# Matching a nanobody to the helical face of an iron-only hydrogenase system regulator

This site on the iron-only hydrogenase system regulator from Thermotogae mixes lysines and acidic residues with aromatic rings and small helix residues. A binder has to cover the nonpolar surface while compensating any polar groups it takes away from water.

Target sequence: MENFYSINIVVGKRSESYDKVNEILHNFSKYIKLRVGYPIEEEDSAVIFILFKGNNDILGSFTGKLGQIKYVKVKSMLIKKEG

Starting nanobody (VHH): QVQLQESGGGSVQAGGSLRLSCVASGSISSIPAMDWYRQAPGKQRELVAGIFSDGDTLYGDFVKGRFTISRDNAKNTVYLQMDSLKPEDTAVYYCAADTRESKYSMYQYWGHGTQVTVSS

Structure prediction before any mutation:
């Protein structure tokens, strides 16, 4: 059973963390249904909004891997259960 | 409280095959995800493959169908079958296990790594 999640990612010090974040997003791309990024250039940062489709284990692996990156904060919310 | 032990590394000629194994032990009831990573000297650690408890899998782009991840949930063991090995695959391969920390996050345990060396 797969769910839809809203995921908000704040990427601080984008010049240092961008490549690691982008690699994780690429590896999980089959679960990412929508991705929108907004740069905050004056702060060398960005926000990324994601619609994610998967189960809770897949979501936890994704957010856990992102949360280990320095200067990156991740929050997620269940928005719809498939069933 | 999870310990991971890799095995199956070694030396092989290009075009050859190796099978890596990793056994998880300790105070655990389940492991939602298990992964293989690798790190070559002077390079960043990169994801090779991941597998979830439901059997779904992820692979790094460089794998290109040459490696297959699998798991035996009853034995808390993950495997990496590596075929068509290239010198570029030379690295220390690490096992990792994602355990549930909260509803939406996981803590990741790491093994000590096993060396894979592919000679041309």

Numbering is sequential along each chain, not an antibody scheme. All structures and binding effects here are computed rather than measured, so they may be mistaken. Each candidate is built on, and compared with, the reference: the best design so far.

## p.Thr57Ser

Predicted binding stays about level with p.Thr57Ser. This CDR2 residue makes a backbone hydrogen bond to target Lys30, which serine keeps, so threonine's methyl seems dispensable. The reference is unchanged.

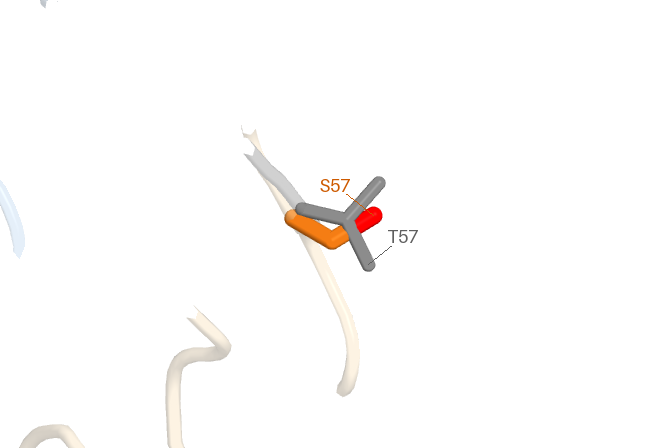
Position 57 with p.Thr57Ser, old side chain gray and new orange; target residues, blue in these close-ups, are too distant to appear. Throughout, dashed lines are the polar contacts of just the one model drawn; the description keeps to bonds found in a majority of the models.

## p.Asp54Tyr

Where p.Asp54Tyr is made, modelled affinity is roughly preserved. In CDR2, tyrosine keeps the hydrogen bond to target Asn55 and adds packing against that residue and target Ile58. Binder Asp56 loses its salt bridge to target Lys30, perhaps offsetting this. The reference keeps Asp54.

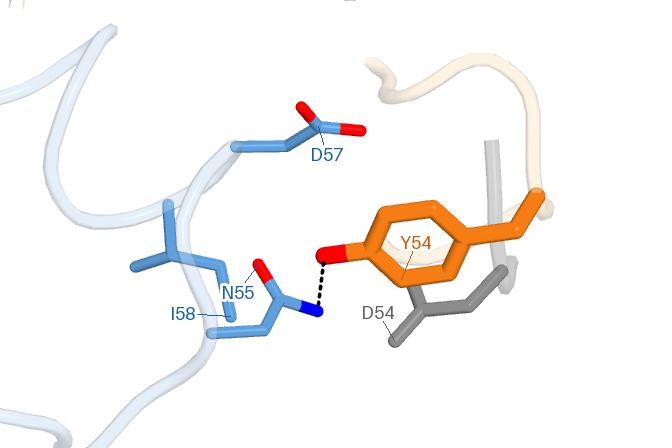
Close-up of p.Asp54Tyr with target Asn55, Asp57 and Ile58.

## p.Thr57Ser + p.Arg100Val

By the model's reckoning, this candidate is a far weaker binder, with no reliable docking arrangement. Since p.Thr57Ser alone is neutral, suspicion falls on CDR3, where valine cannot reproduce Arg100's salt bridge to target Asp57. Neither mutation is kept.

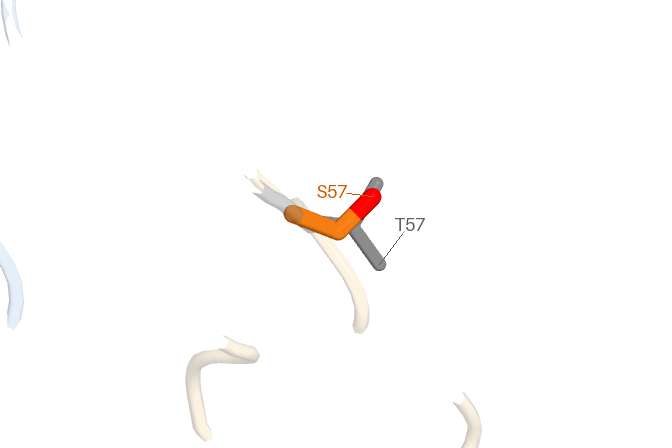
Close-up of p.Thr57Ser, with no target residue near enough to draw.

## p.Asp35Lys

In the prediction, p.Asp35Lys renders the binder much less sticky, and its placement becomes uncertain. Asp35 in CDR1 forms a salt bridge with target Lys65, so the mutation probably turns attraction into repulsion. Aspartate stays.

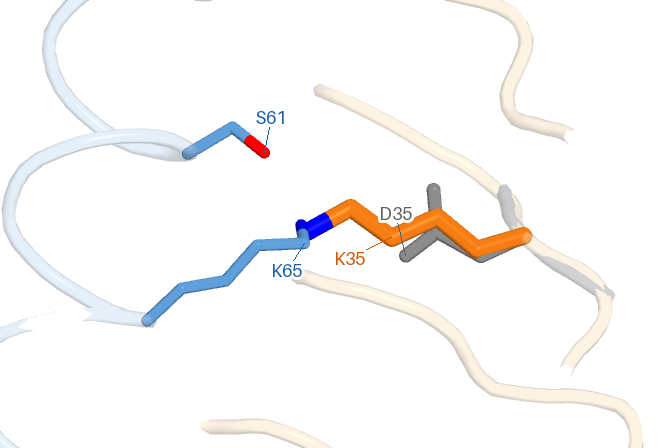
The p.Asp35Lys variant laid onto the reference pose, with target Ser61 and Lys65.

## p.Ser53Arg

The computed outcome of p.Ser53Arg is a gain in binding. In CDR2, serine's hydrogen bond to target Asp57 becomes a salt bridge, and binder Arg100 gains contact with target Asn56. A second positive group beside that carboxylate plausibly explains the benefit. This becomes the reference.

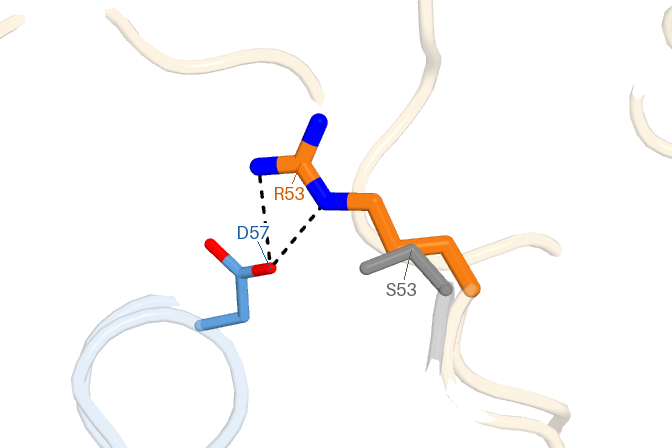
Close-up of p.Ser53Arg with target Asp57.

## p.Met106Leu

With p.Met106Leu, expected binding hardly moves. Methionine in CDR3 lies against target Asp57, Gly60 and Ser61; the shorter leucine retains the latter two, apparently enough. Binder Asp54 also loses its hydrogen bond to target Asn55. The reference keeps methionine.

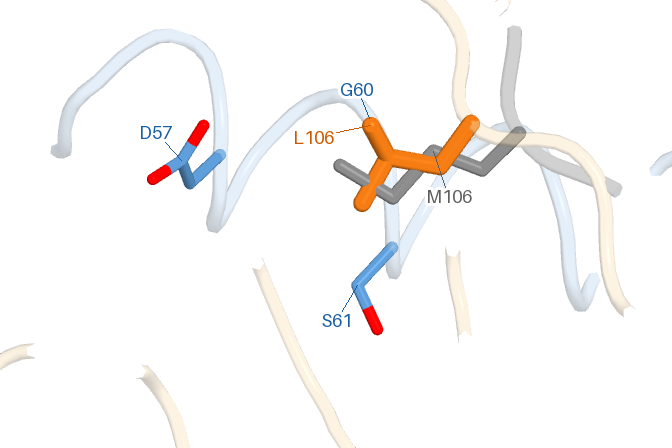
Close-up of p.Met106Leu with target Asp57, Gly60 and Ser61.

## p.Arg100Asn

Predicted affinity falls steeply with p.Arg100Asn. Arginine rests against target Asn56, hydrogen-bonds to its backbone and pairs with target Asp57, whereas asparagine only grazes Asp57. Polarity without reach or charge seems insufficient, and arginine stays.

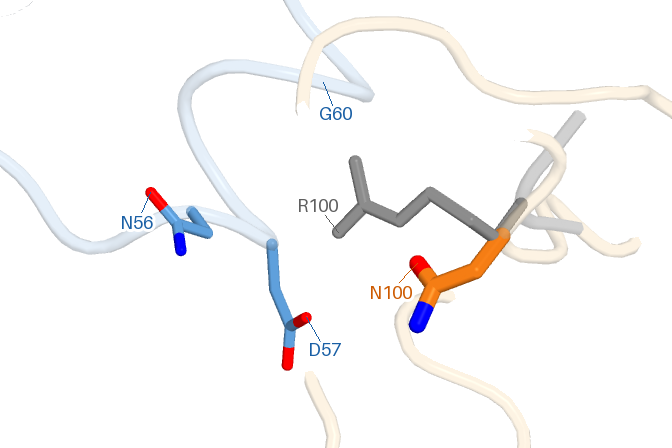
Close-up of p.Arg100Asn with target Asn56, Asp57 and Gly60.

## p.Pro32Lys

The model rates p.Pro32Lys a weaker binder than the reference. Like proline, this CDR1 lysine sits against target Asp57, but it forms no salt bridge, and binder Arg53 loses its own. Crowding positive charges around one carboxylate may be responsible. The candidate is dropped.

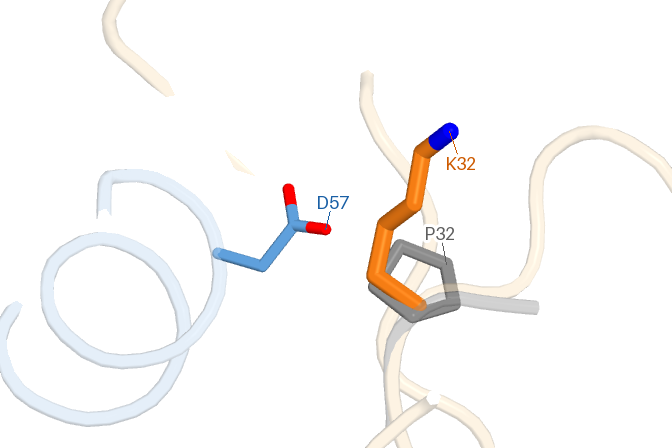
Close-up of p.Pro32Lys with target Asp57.

## p.Leu58Ile

In the model, p.Leu58Ile makes the binder stickier. Both side chains contact target Phe28 and Tyr31 from CDR2, but binder Phe52 now touches those rings too. Isoleucine's different branching may let this hydrophobic cluster fit better. It becomes the reference, alongside Arg53.

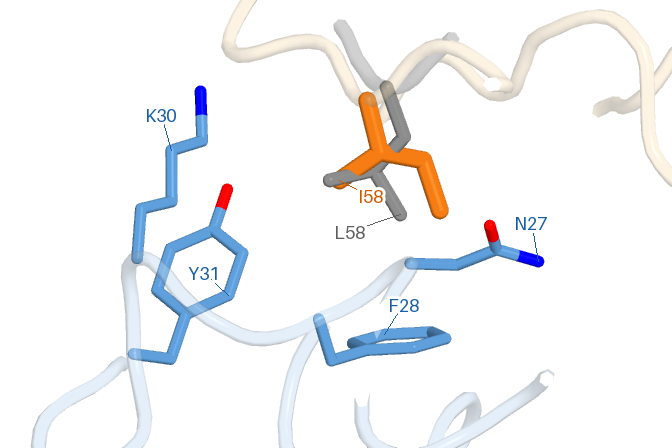
Close-up of p.Leu58Ile with target Asn27, Phe28, Lys30 and Tyr31.

## p.Pro32Leu + p.Asp56Thr

The predicted outcome of this pair is a large loss of binding. Leucine keeps proline's contact with target Asp57 and adds Gly60. In CDR2, threonine gives up aspartate's salt bridge to target Lys30 and hydrogen bond to Tyr31, merely brushing target Tyr31 and Ile58. Those losses could matter, but neither mutation is isolated. Both are discarded.

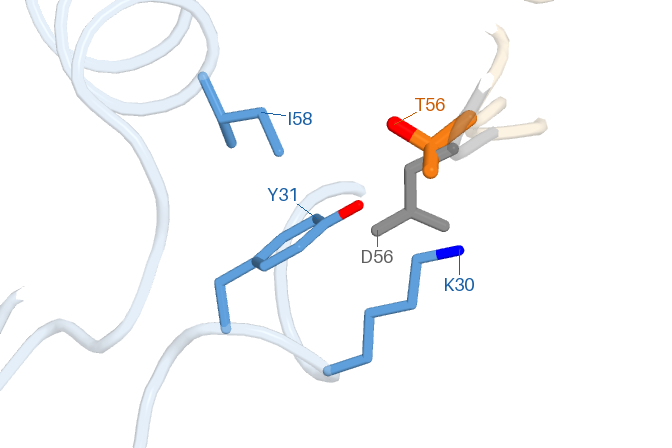
Close-up of p.Asp56Thr with target Lys30, Tyr31 and Ile58.

## p.Asp98Thr

Computed binding drops sharply with p.Asp98Thr, leaving no trustworthy pose. Asp98 in CDR3 hydrogen-bonds to target Ser61 and pairs with Lys65. Threonine can hydrogen-bond but carries no charge, suggesting that the carboxylate matters. The reference stands.

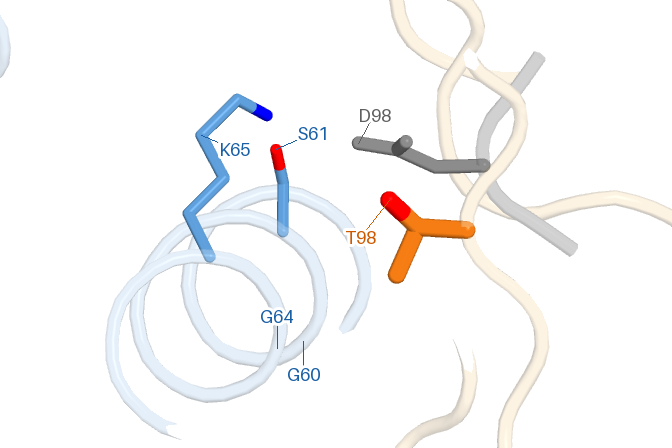
Close-up of p.Asp98Thr with target Gly60, Ser61, Gly64 and Lys65.

## p.Asp35Lys

Where p.Asp35Lys is made on the present reference, modelled affinity again plunges and docking is uncertain. The CDR2 improvements apparently cannot compensate for putting a positive charge in place of target Lys65's acidic partner. Asp35 is retained.

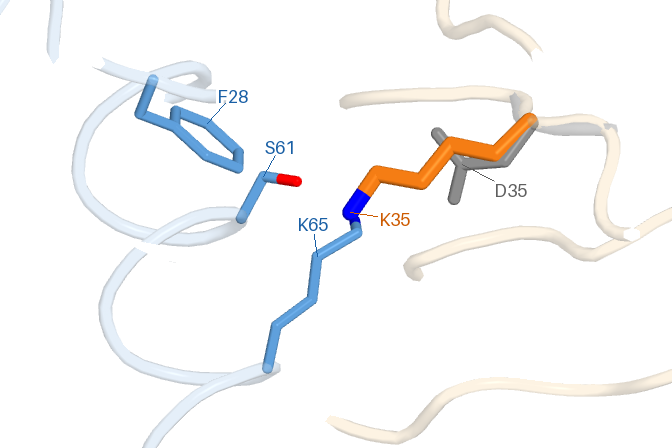
The p.Asp35Lys variant laid onto the reference pose, with target Phe28, Ser61 and Lys65.

## p.Arg100Pro

By the model's estimate, p.Arg100Pro is a much weaker binder. Arginine's bonds to target Asp57 and the Asn56 backbone vanish, proline finds no lasting contact, and the binder shifts. Proline may also distort CDR3, but lost charge and reach would explain the valine and asparagine results too. Arginine remains.

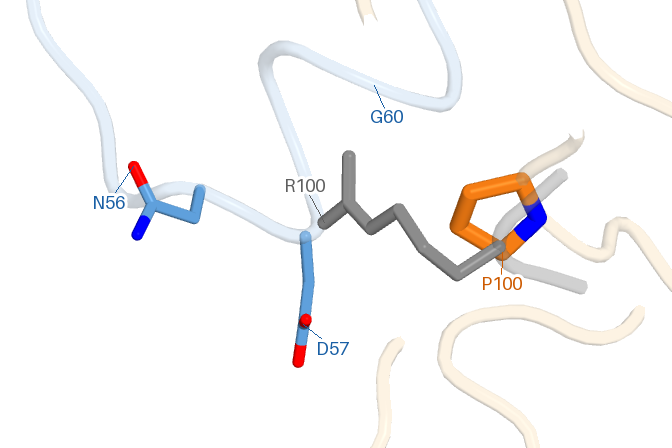
Close-up of p.Arg100Pro with target Asn56, Asp57 and Gly60.

## p.Asp56Phe + p.Ile58Leu

This pair leaves the binder far less sticky in the prediction, without a dependable pose. Phenylalanine cannot supply aspartate's polar bonds to target Lys30 and Tyr31, while leucine undoes the earlier gain beside target Phe28 and Tyr31. Their shares cannot be separated, and neither is kept.

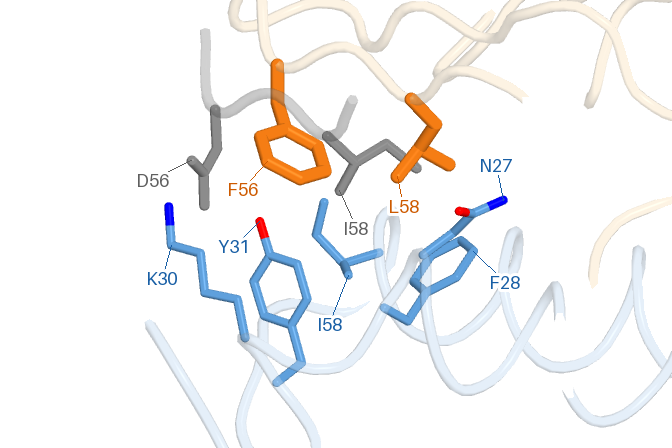
Close-up of p.Asp56Phe + p.Ile58Leu with target Asn27, Phe28, Lys30, Tyr31 and Ile58.

## p.Ala33Gln

The modelled outcome of p.Ala33Gln is a loss of binding. Alanine in CDR1 scarcely reaches target Ser61, while glutamine hydrogen-bonds to it. Other hydrogen bonds appear too, but binder Asp98 loses its bond to Ser61 and binder Arg100 its salt bridge to target Asp57. The larger side chain seems to displace more useful interactions, so alanine stays.

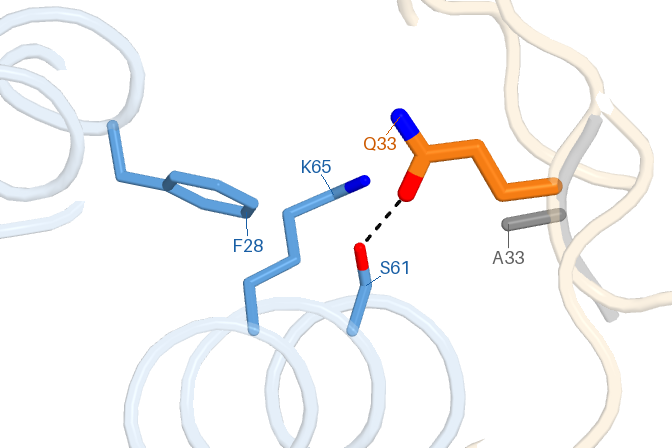
Close-up of p.Ala33Gln with target Phe28, Ser61 and Lys65.

## p.Phe52Ile + p.Arg53Tyr

Predicted binding goes down heavily with this CDR2 pair. Phenylalanine spans target Phe28, Tyr31, Ile58 and Ser61, of which isoleucine reaches only Ile58. Tyrosine trades arginine's salt bridge to target Asp57 for a glancing contact. Either could be costly, and new CDR3 contacts do not compensate. The reference holds.

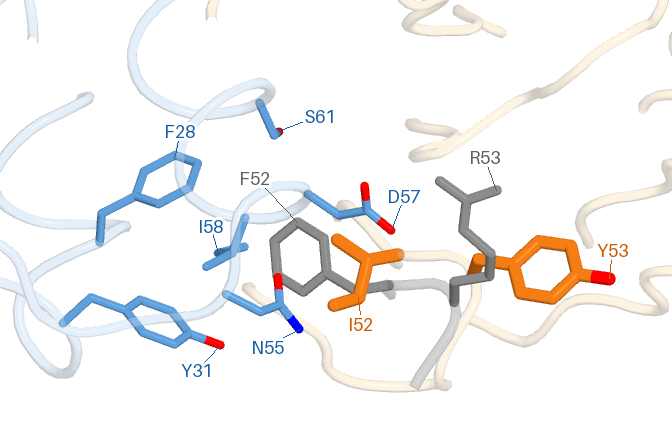
Close-up of p.Phe52Ile + p.Arg53Tyr with target Phe28, Tyr31, Asn55, Asp57, Ile58 and Ser61.

## p.Pro32Lys + p.Asp98Glu

Where these two mutations are made, expected affinity climbs. Glutamate keeps aspartate's bonds to target Ser61 and Lys65 and adds packing against Ser61. Lysine only skims target Asp57, which proline lay against, and binder Met106 moves from target Asp57 and Gly60 to Gly64 and Lys65.

Because p.Pro32Lys alone is unfavorable on an earlier reference, glutamate's extra reach is a plausible explanation. However, p.Asp98Glu is never tested alone, and the two may cooperate. Both carry forward.

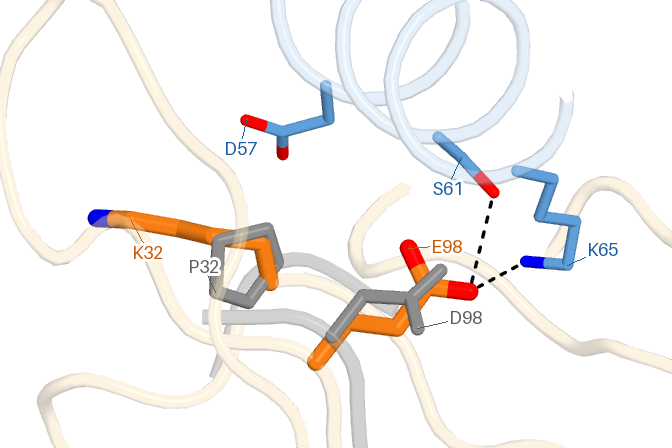
Close-up of p.Pro32Lys + p.Asp98Glu with target Asp57, Ser61 and Lys65.

## The resulting design

The best design is p.Pro32Lys + p.Ser53Arg + p.Leu58Ile + p.Asp98Glu. It is predicted to bind far better than the starting nanobody, with a confidently modelled interface.

Final sequence: QVQLQESGGGSVQAGGSLRLSCVASGSISSIKAMDWYRQAPGKQRELVAGIFRDGDTIYGDFVKGRFTISRDNAKNTVYLQMDSLKPEDTAVYYCAAETRESKYSMYQYWGHGTQVTVSS

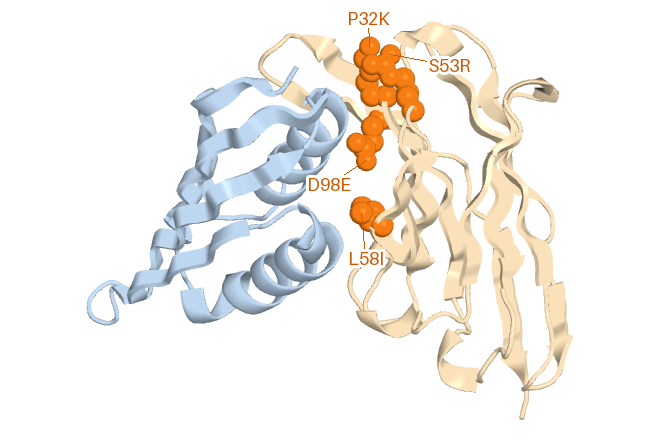
The whole final complex, target pale blue and binder pale orange, with mutated side chains as orange spheres.

## What this target wants

The predictions favor placing each charge opposite a specific partner. Target Lys65 wants carboxylates at binder positions 35 and 98, with glutamate at 98 in the best design, alongside Lys32. Target Asp57 favors arginine at binder position 53. Binder Arg100 is also worth keeping: every replacement fares badly, although in the final model it rests against target Gly60 without its earlier salt bridge.

The nonpolar patch of target Phe28, Tyr31 and Ile58 suits the binder's aromatic Phe52 and branched Ile58. At its edge, binder Asp56 serves target Lys30 and Tyr31. The evidence for binder positions 52 and 56 is less direct, since they change only in paired mutations. Binder positions 54, 57 and 106 tolerate the replacements tried, without benefit.

The predictions argue against reversing the charge at binder position 35, neutralizing 98 or 100, or enlarging Ala33 to glutamine. An added contact is worth judging by what it displaces as well as by what it makes.